Our target is a STAS domain-containing protein from Betaproteobacteria, possibly just one domain of it: MYARALFDIIHTSGDQVLQLVLPLQGGADELFASRNTLAVVEDHLLTVAHTLAHLPPVVLLRLPQVDWSGWSALHQALRWKTEPRRDVVWYGVCSLLPATLVLLDKLRVAEPEWFEIQY

We start from this 69-residue minibinder: DLKFEIKVVKLMIAFLKKGSDKPLKRGIYFNPKTKDFYYKDGVMTVEEAKKTIKDLEAYLKELEEELAQ

Structure prediction before any mutation:
Amino acid sequence: MYARALFDIIHTSGDQVLQLVLPLQGGADELFASRNTLAVVEDHLLTVAHTLAHLPPVVLLRLPQVDWSGWSALHQALRWKTEPRRDVVWYGVCSLLPATLVLLDKLRVAEPEWFEIQY
Amino acid sequence: DLKFEIKVVKLMIAFLKKGSDKPLKRGIYFNPKTKDFYYKDGVMTVEEAKKTIKDLEAYLKELEEELAQ
Repeated sequence: MYARALFDIIHTSGDQVLQLVLPLQGGADELFASRNTLAVVEDHLLTVAHTLAHLPPVVLLRLPQVDWSGWSALHQALRWKTEPRRDVVWYGVCSLLPATLVLLDKLRVAEPEWFEIQY
Repeated sequence: DLKFEIKVVKLMIAFLKKGSDKPLKRGIYFNPKTKDFYYKDGVMTVEEAKKTIKDLEAYLKELEEELAQ
């Protein structure tokens, strides 16, 4: 599988999170009170976290600005449904995911060769 | 993708504005010269969040003008 395919999965699921959260005027309180919305958001976040963990190491090394330990913590919390997880999920939605998506998109545009690696 | 980046920047502004009434443990920072996001050790202060919001709003304006062309 090419890294491009993993990138597309990350962007598709990541964009769904942004679309679901962007209209929430009440921020964190609204998200965590909205049972059905939260479940969909967490499912997409888990997909992104899982997919990022499978990116080739050379791609990860080109993005040292990303909080990779934060992604690992979020991935484990979502995978095992650790309680409480509100703080790490909120960090994921409002900071970690948006920054990662922009940085990945900038890297893809500027250095597309990293996304043609077969792994 | 310009439309995608506009969406991300709007989300970051909205979240920083909502959370800027108190320090943020893992705040996101923005370099307006390089257009890079980055993290710093320690807590993001209210003043740092206000500066980041201002810089992101300026960047959003640039992106929206570019899209309109």

The site on the target is mostly helical. Leu18, Val21, Leu22, Cys94, Pro98, Ala99 and Val102 offer a nonpolar surface, accompanied by the charges of Asp15, Asp67, Asp87, Asp105 and Lys106. The binder meets it with its first helix, its second strand and several loop residues.

Every structure and binding effect we discuss comes from computed predictions, with nothing measured. Each design mutates the best binder so far, which we call the current lead.

## Design 1: Arg26

The Arg26 to Phe variant shows essentially unchanged predicted binding. This loop residue gives up a salt bridge to target Asp67, stays against target Tyr91, and gains a hydrogen bond from its backbone to target Ser95. Perhaps the gain offsets the loss. We keep the starting design.

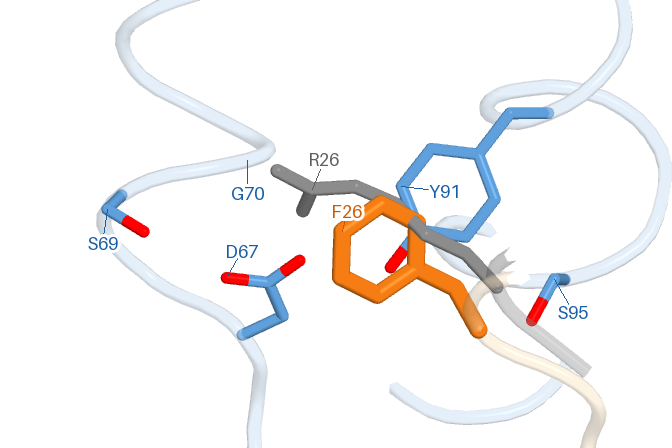
Binder Arg26 to Phe, with the old side chain gray, the new one orange, and target residues, including Asp67, Tyr91 and Ser95, blue. Only one of the repeated predictions is pictured each time, with dashes for its possible hydrogen bonds; the text goes by what most predictions agree on, which may be fewer bonds.

## Design 2: Phe37

Phe37 to Arg appears to impair binding in the model. From the second strand, the phenylalanine covers target Ala99 and Val102, a nonpolar patch that probably suits a charge poorly. The variant cannot be placed reliably on the target, and we leave it behind.

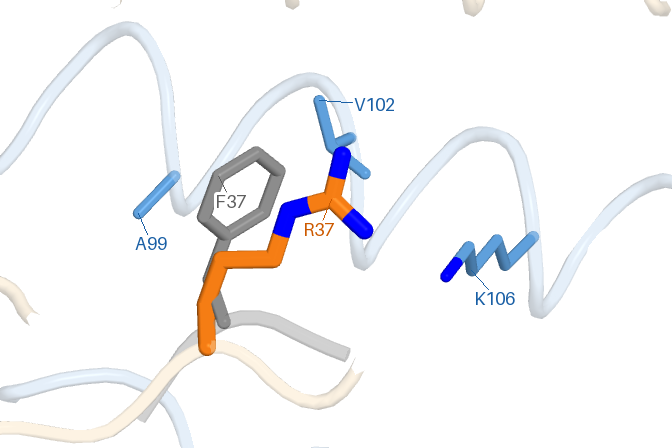
Binder Phe37 to Arg, with target Ala99, Val102 and Lys106.

## Design 3: Lys18 and Tyr39

Should the binder carry Lys18 to Asn and Tyr39 to Gly, its affinity is expected to hold steady. In the first helix, position 18 shifts its hydrogen bond from the backbone of target Gln25 to that of Gly26, so one polar group seems to substitute for another. The loop glycine loses tyrosine's contact with target Asp67. Neither mutation is kept.

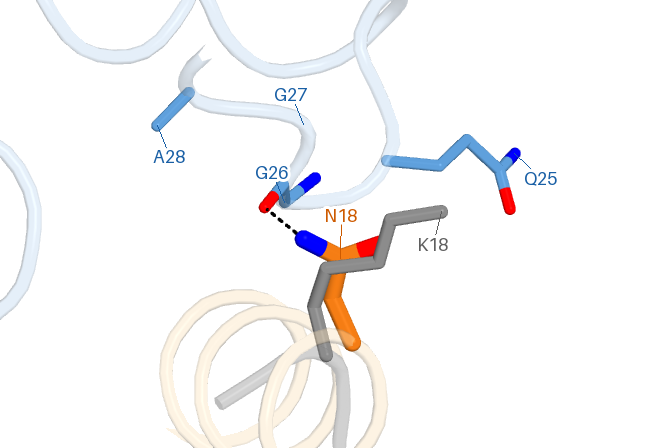
Binder Lys18 to Asn, beside target Gln25, Gly26 and Gly27.

## Design 4: Phe4 and Phe37

The variant with Phe4 to Asp and Phe37 to Ala shows greatly reduced predicted binding. Phe4, in the first helix, lies against target His11, Asp15 and Leu101, while Phe37 covers target Ala99 and Val102. Without both rings, no dependable complex emerges. Lost packing and repulsion from target Asp15 are plausible causes, but we cannot apportion the damage. We drop both mutations.

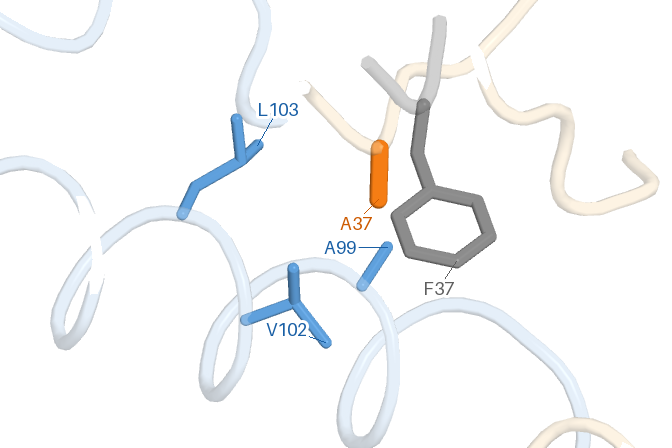
Binder Phe37 to Ala, with target Ala99, Val102 and Leu103.

## Design 5: Glu5

Glu5 to Arg appears to improve modelled binding greatly. In the first helix, glutamate pairs with target Lys106. Arginine pairs with target Asp105 instead and also lies along Val102 and Lys106, so it probably wins by combining a salt bridge with packing. Elsewhere, binder Val8 gains target Leu101, and binder Phe15 trades target Trp90 for Leu18 and Leu22. This becomes the current lead.

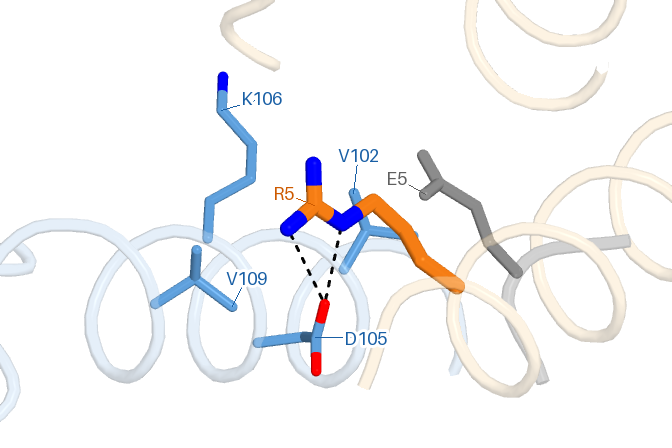
Binder Glu5 to Arg, with target Val102, Asp105 and Lys106.

## Design 6: Leu11

Should the binder carry Leu11 to Asp, its predicted affinity will fall steeply. This first-helix leucine rests on target Leu18 and Leu22. The variant's placement is uncertain, but burying a carboxylate against two leucines is likely to be costly. The current lead stands.

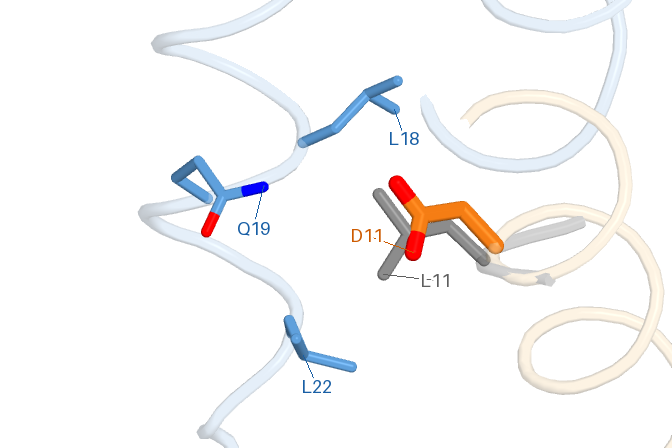
Binder Leu11 to Asp, overlaid on the earlier design's pose, with target Leu18, Gln19 and Leu22.

## Design 7: Lys18

The Lys18 to Phe variant shows much weaker computed binding. In the current lead, lysine donates a hydrogen bond to the backbone of target Leu22. A phenyl ring cannot do that, and it only grazes target Gln25, Gly26 and Gly27, suggesting that this spot prefers a polar partner. Lysine stays.

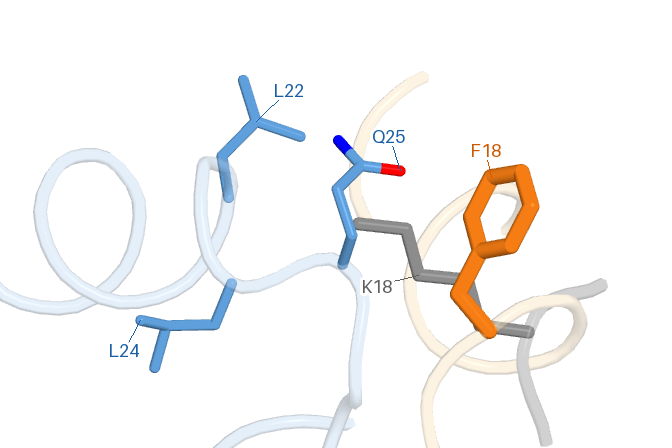
Binder Lys18 to Phe, near target Leu22, Leu24 and Gln25.

## Design 8: Phe15 and Leu24

Together, Phe15 to Met and Leu24 to Met appear to strengthen predicted binding greatly. In the first helix, Met15 retains target Val21, Leu22 and Cys94 but lets go of Leu18 and Val93. In the binder's loop, Leu24 merely brushes target Trp90, whereas Met24 settles against target Cys94, as binder Leu16 now does too. Flexible methionines may fit this patch better, though neither can take the credit alone. Both enter the current lead.

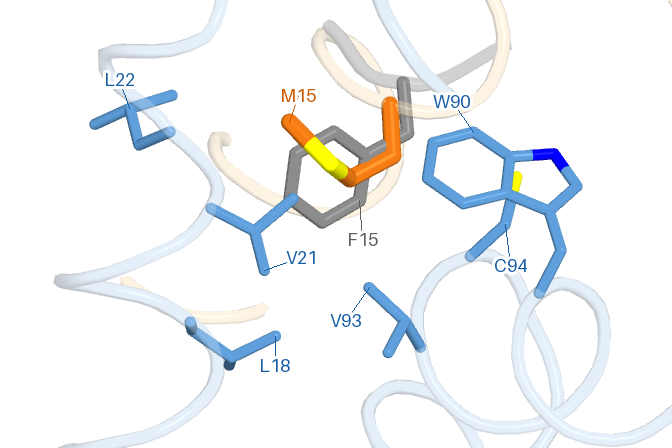
Binder Phe15 to Met, with target Leu18, Val21, Leu22, Val93 and Cys94.

## Design 9: Lys7 and Lys18

With Lys7 to Arg and Lys18 to His, both in the first helix, affinity is expected to fall sharply. Position 7 keeps its salt bridge to target Asp15. Position 18 exchanges hydrogen bonds to the target backbone at Leu22 and Leu24 for bonding at Gln25. Binder Leu16, Ile28 and Asp36 also lose target Cys94, Leu96 and Gln65, respectively. These scattered losses may explain the result, but either mutation could be responsible. We keep neither.

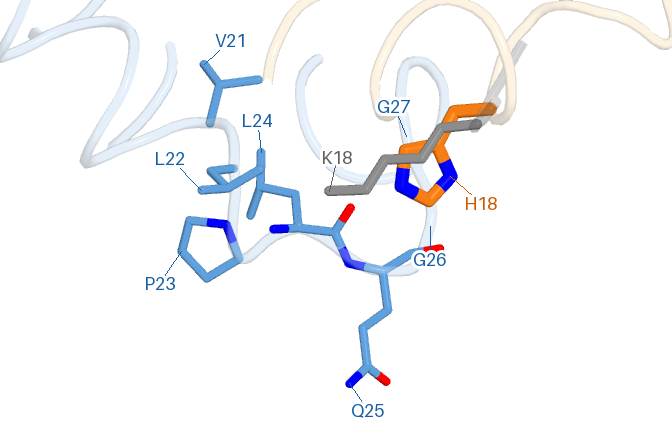
Binder Lys18 to His, with target Leu22, Leu24, Gln25 and Gly27.

## Design 10: Tyr39

The Tyr39 to Lys variant shows about the same modelled binding. The loop tyrosine lies along target Gln65, Val66 and Asp67, while lysine forms a salt bridge to Asp67 and a hydrogen bond to target Ser69. The polar gains may simply balance the lost packing. The current lead is unchanged.

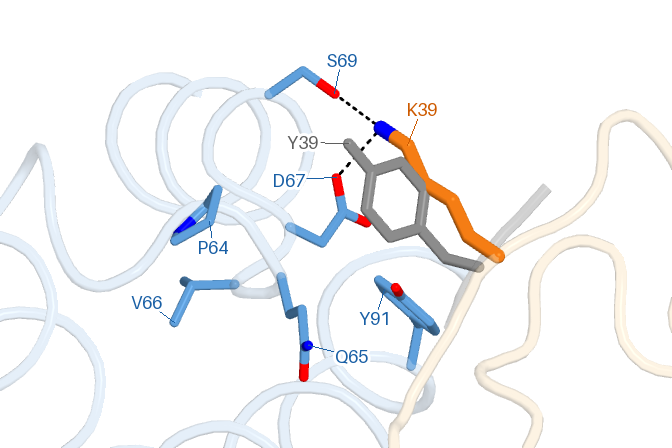
Binder Tyr39 to Lys, beside target Gln65, Val66, Asp67 and Ser69.

## Design 11: Asp1 and Tyr59

Asp1 to Asn with Tyr59 to Trp appears to impair computed binding. The binder's first residue swaps its backbone hydrogen bond to target Asp105 for packing against Asp105 and Val109. In the second helix, tryptophan reaches target Val102, which tyrosine only skims, yet binder Arg5 loses that same partner. Binder Asp36 and Tyr39 also lose target Gln65. The losses seem to outweigh the gains, and we discard the pair.

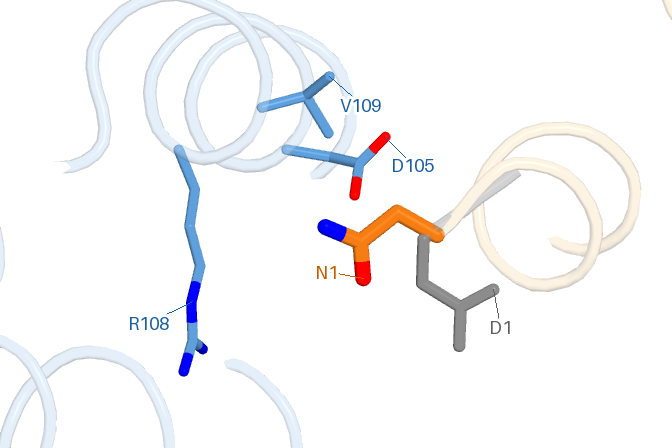
Binder Asp1 to Asn, with target Asp105, Arg108 and Val109.

## Design 12: Arg26

Should the binder carry Arg26 to Ala, its predicted affinity will drop a long way. Alanine still touches target Tyr91, but the salt bridge to target Asp67 goes, as does the one from binder Lys25 to target Asp87. Since phenylalanine is tolerated here in the starting design, side-chain bulk may matter as well as charge, perhaps by supporting the loop. Arginine stays.

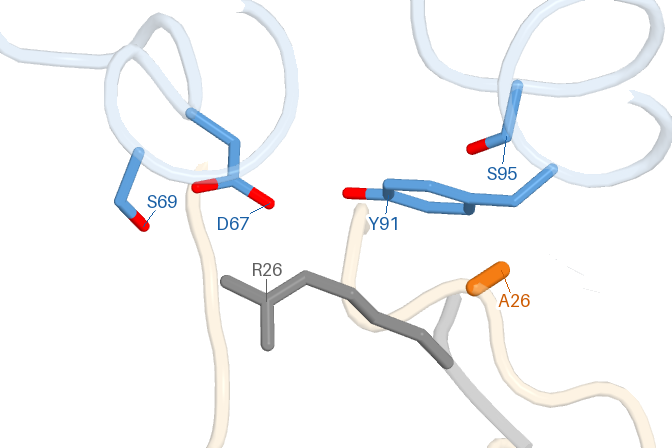
Binder Arg26 to Ala, with target Asp67, Ser69 and Tyr91.

## Design 13: Phe4

The Phe4 to Ser variant shows far weaker predicted binding. The ring sits against target His11, Leu101 and Asp105, whereas serine hardly reaches Asp105. Along the same helix, binder Arg5 loses target Val102 and binder Val8 loses target Leu18. This single mutation points to Phe4 as an anchor, and we retain the ring.

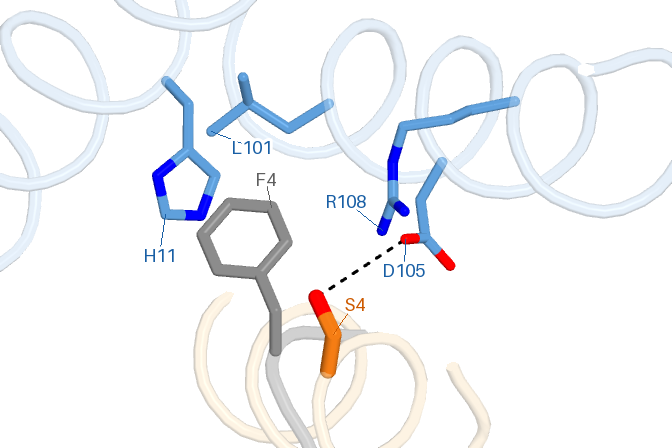
Binder Phe4 to Ser, near target His11, Leu101 and Asp105.

## Design 14: Leu11

Leu11 to Ala appears to improve binding in the model. Alanine keeps both of leucine's partners, target Leu18 and Leu22, and binder Met15 gains target Val93. A smaller side chain may let the helix seat better, provided it stays nonpolar, as the aspartate result suggests. Ala11 joins the current lead.

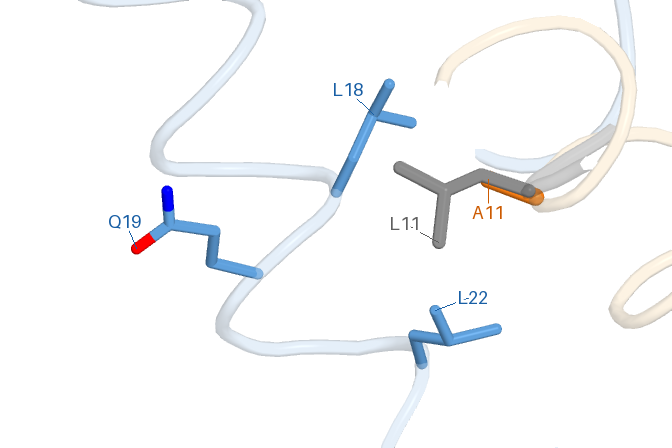
Binder Leu11 to Ala, with target Leu18, Gln19 and Leu22.

## Design 15: Arg26 and Tyr59

If the binder carries Arg26 to Phe and Tyr59 to Glu, its affinity is predicted to fall. Phenylalanine keeps target Tyr91 and adds Asp87 and Val88, but forfeits arginine's polar bonds to target Asp67 and Ser69. Binder Lys25 loses its salt bridge, and Glu59 lacks tyrosine's faint contact with the target. Phenylalanine alone is neutral in an earlier background, so we cannot simply blame it. Neither mutation goes forward.

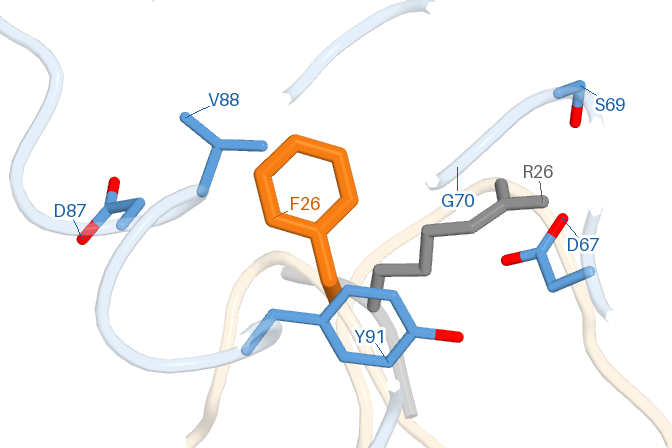
Binder Arg26 to Phe, with target Asp67, Asp87, Val88 and Tyr91.

## Design 16: Ile28 and Asp36

The variant with Ile28 to Tyr and Asp36 to Pro shows reduced computed binding. The loop tyrosine keeps isoleucine's packing against target Tyr91, Leu96 and Ala99 and adds hydrogen bonds to target Gln65, Asp67 and Ser95. Proline loses aspartate's hydrogen bond to target Gln65 and may strain the second strand, though the contacts alone do not explain the decline. We keep the current lead.

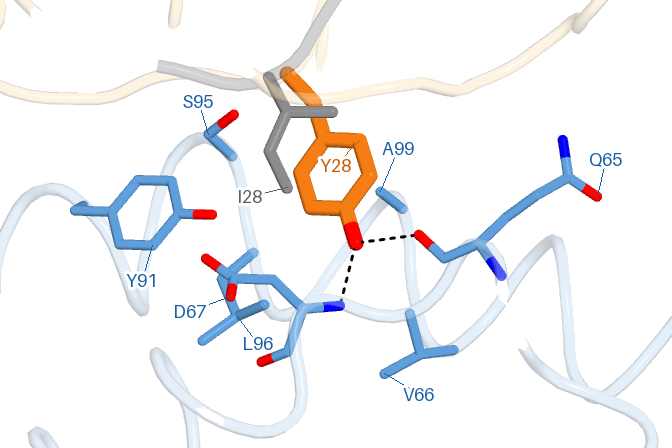
Binder Ile28 to Tyr, among target Gln65, Asp67, Tyr91, Ser95 and Leu96.

## Design 17: Tyr39

Tyr39 to Pro appears to have no real effect on predicted binding. Either residue touches target Asp67, and binder Thr34 gains a backbone hydrogen bond to target Lys106. This loop position seems permissive, and tyrosine stays.

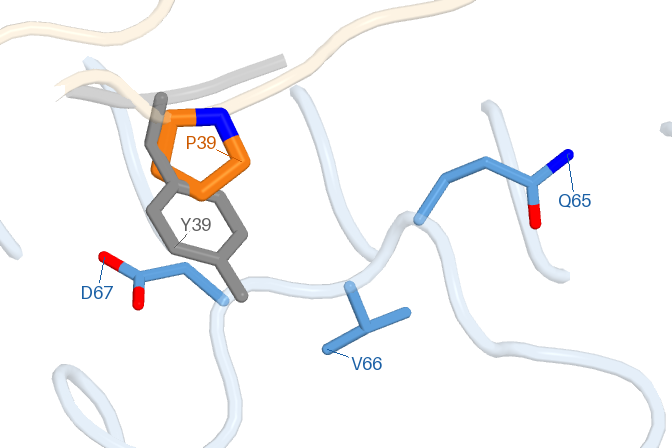
Binder Tyr39 to Pro, beside target Gln65, Val66 and Asp67.

## Design 18: Arg26 and Tyr59

Should the binder carry Arg26 to Asn and Tyr59 to Asp, its modelled affinity will fall sharply. Asparagine retains target Tyr91 but loses Asp67 and Ser69, while Asp59 gives up tyrosine's light touch on target Val102 and Lys106. A short residue at position 26 echoes the alanine result, although Asp59 may contribute. We reject the pair.

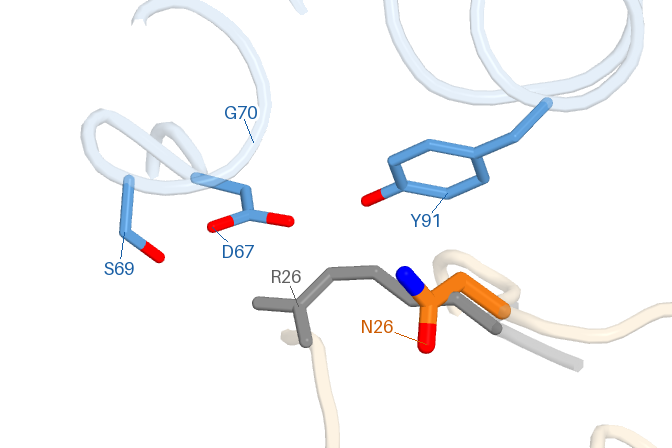
Binder Arg26 to Asn, with target Asp67, Ser69 and Tyr91.

## What this target wants

Our best binder is design 14, predicted to bind far better than the start. It carries Glu5 to Arg, Leu11 to Ala, Phe15 to Met and Leu24 to Met: DLKFRIKVVKAMIAMLKKGSDKPMKRGIYFNPKTKDFYYKDGVMTVEEAKKTIKDLEAYLKELEEELAQ

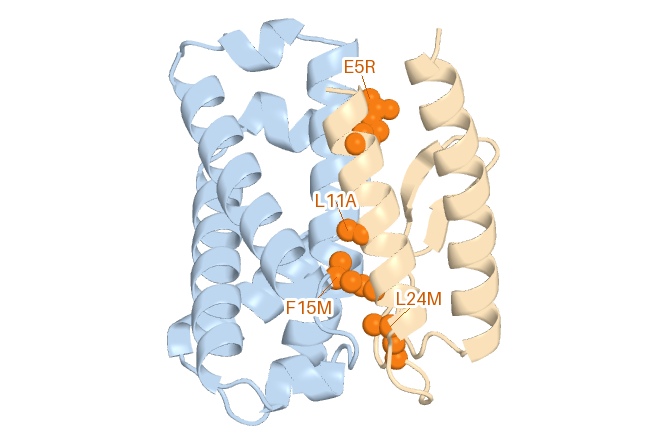
The final complex, with the target pale blue, the binder pale orange, and side chains that differ from the start as orange spheres.

The predictions favor a nonpolar core to the interface. On the binder, that means aromatic rings at positions 4 and 37, a small nonpolar residue at 11 facing target Leu18 and Leu22, and methionines at 15 and 24, tested only together, around target Cys94.

Around that core, they favor long, positive binder side chains: Arg5 for target Asp105, Arg26 for target Asp67, and Lys18 for the target backbone, where asparagine also seems acceptable. Binder position 39 tolerates very different residues.

They argue against aspartate at binder position 11, arginine at 37, phenylalanine at 18, and small side chains at 4 or 26. Acidic residues at 59 and proline at 36 are suspect too, although each is seen only alongside another mutation.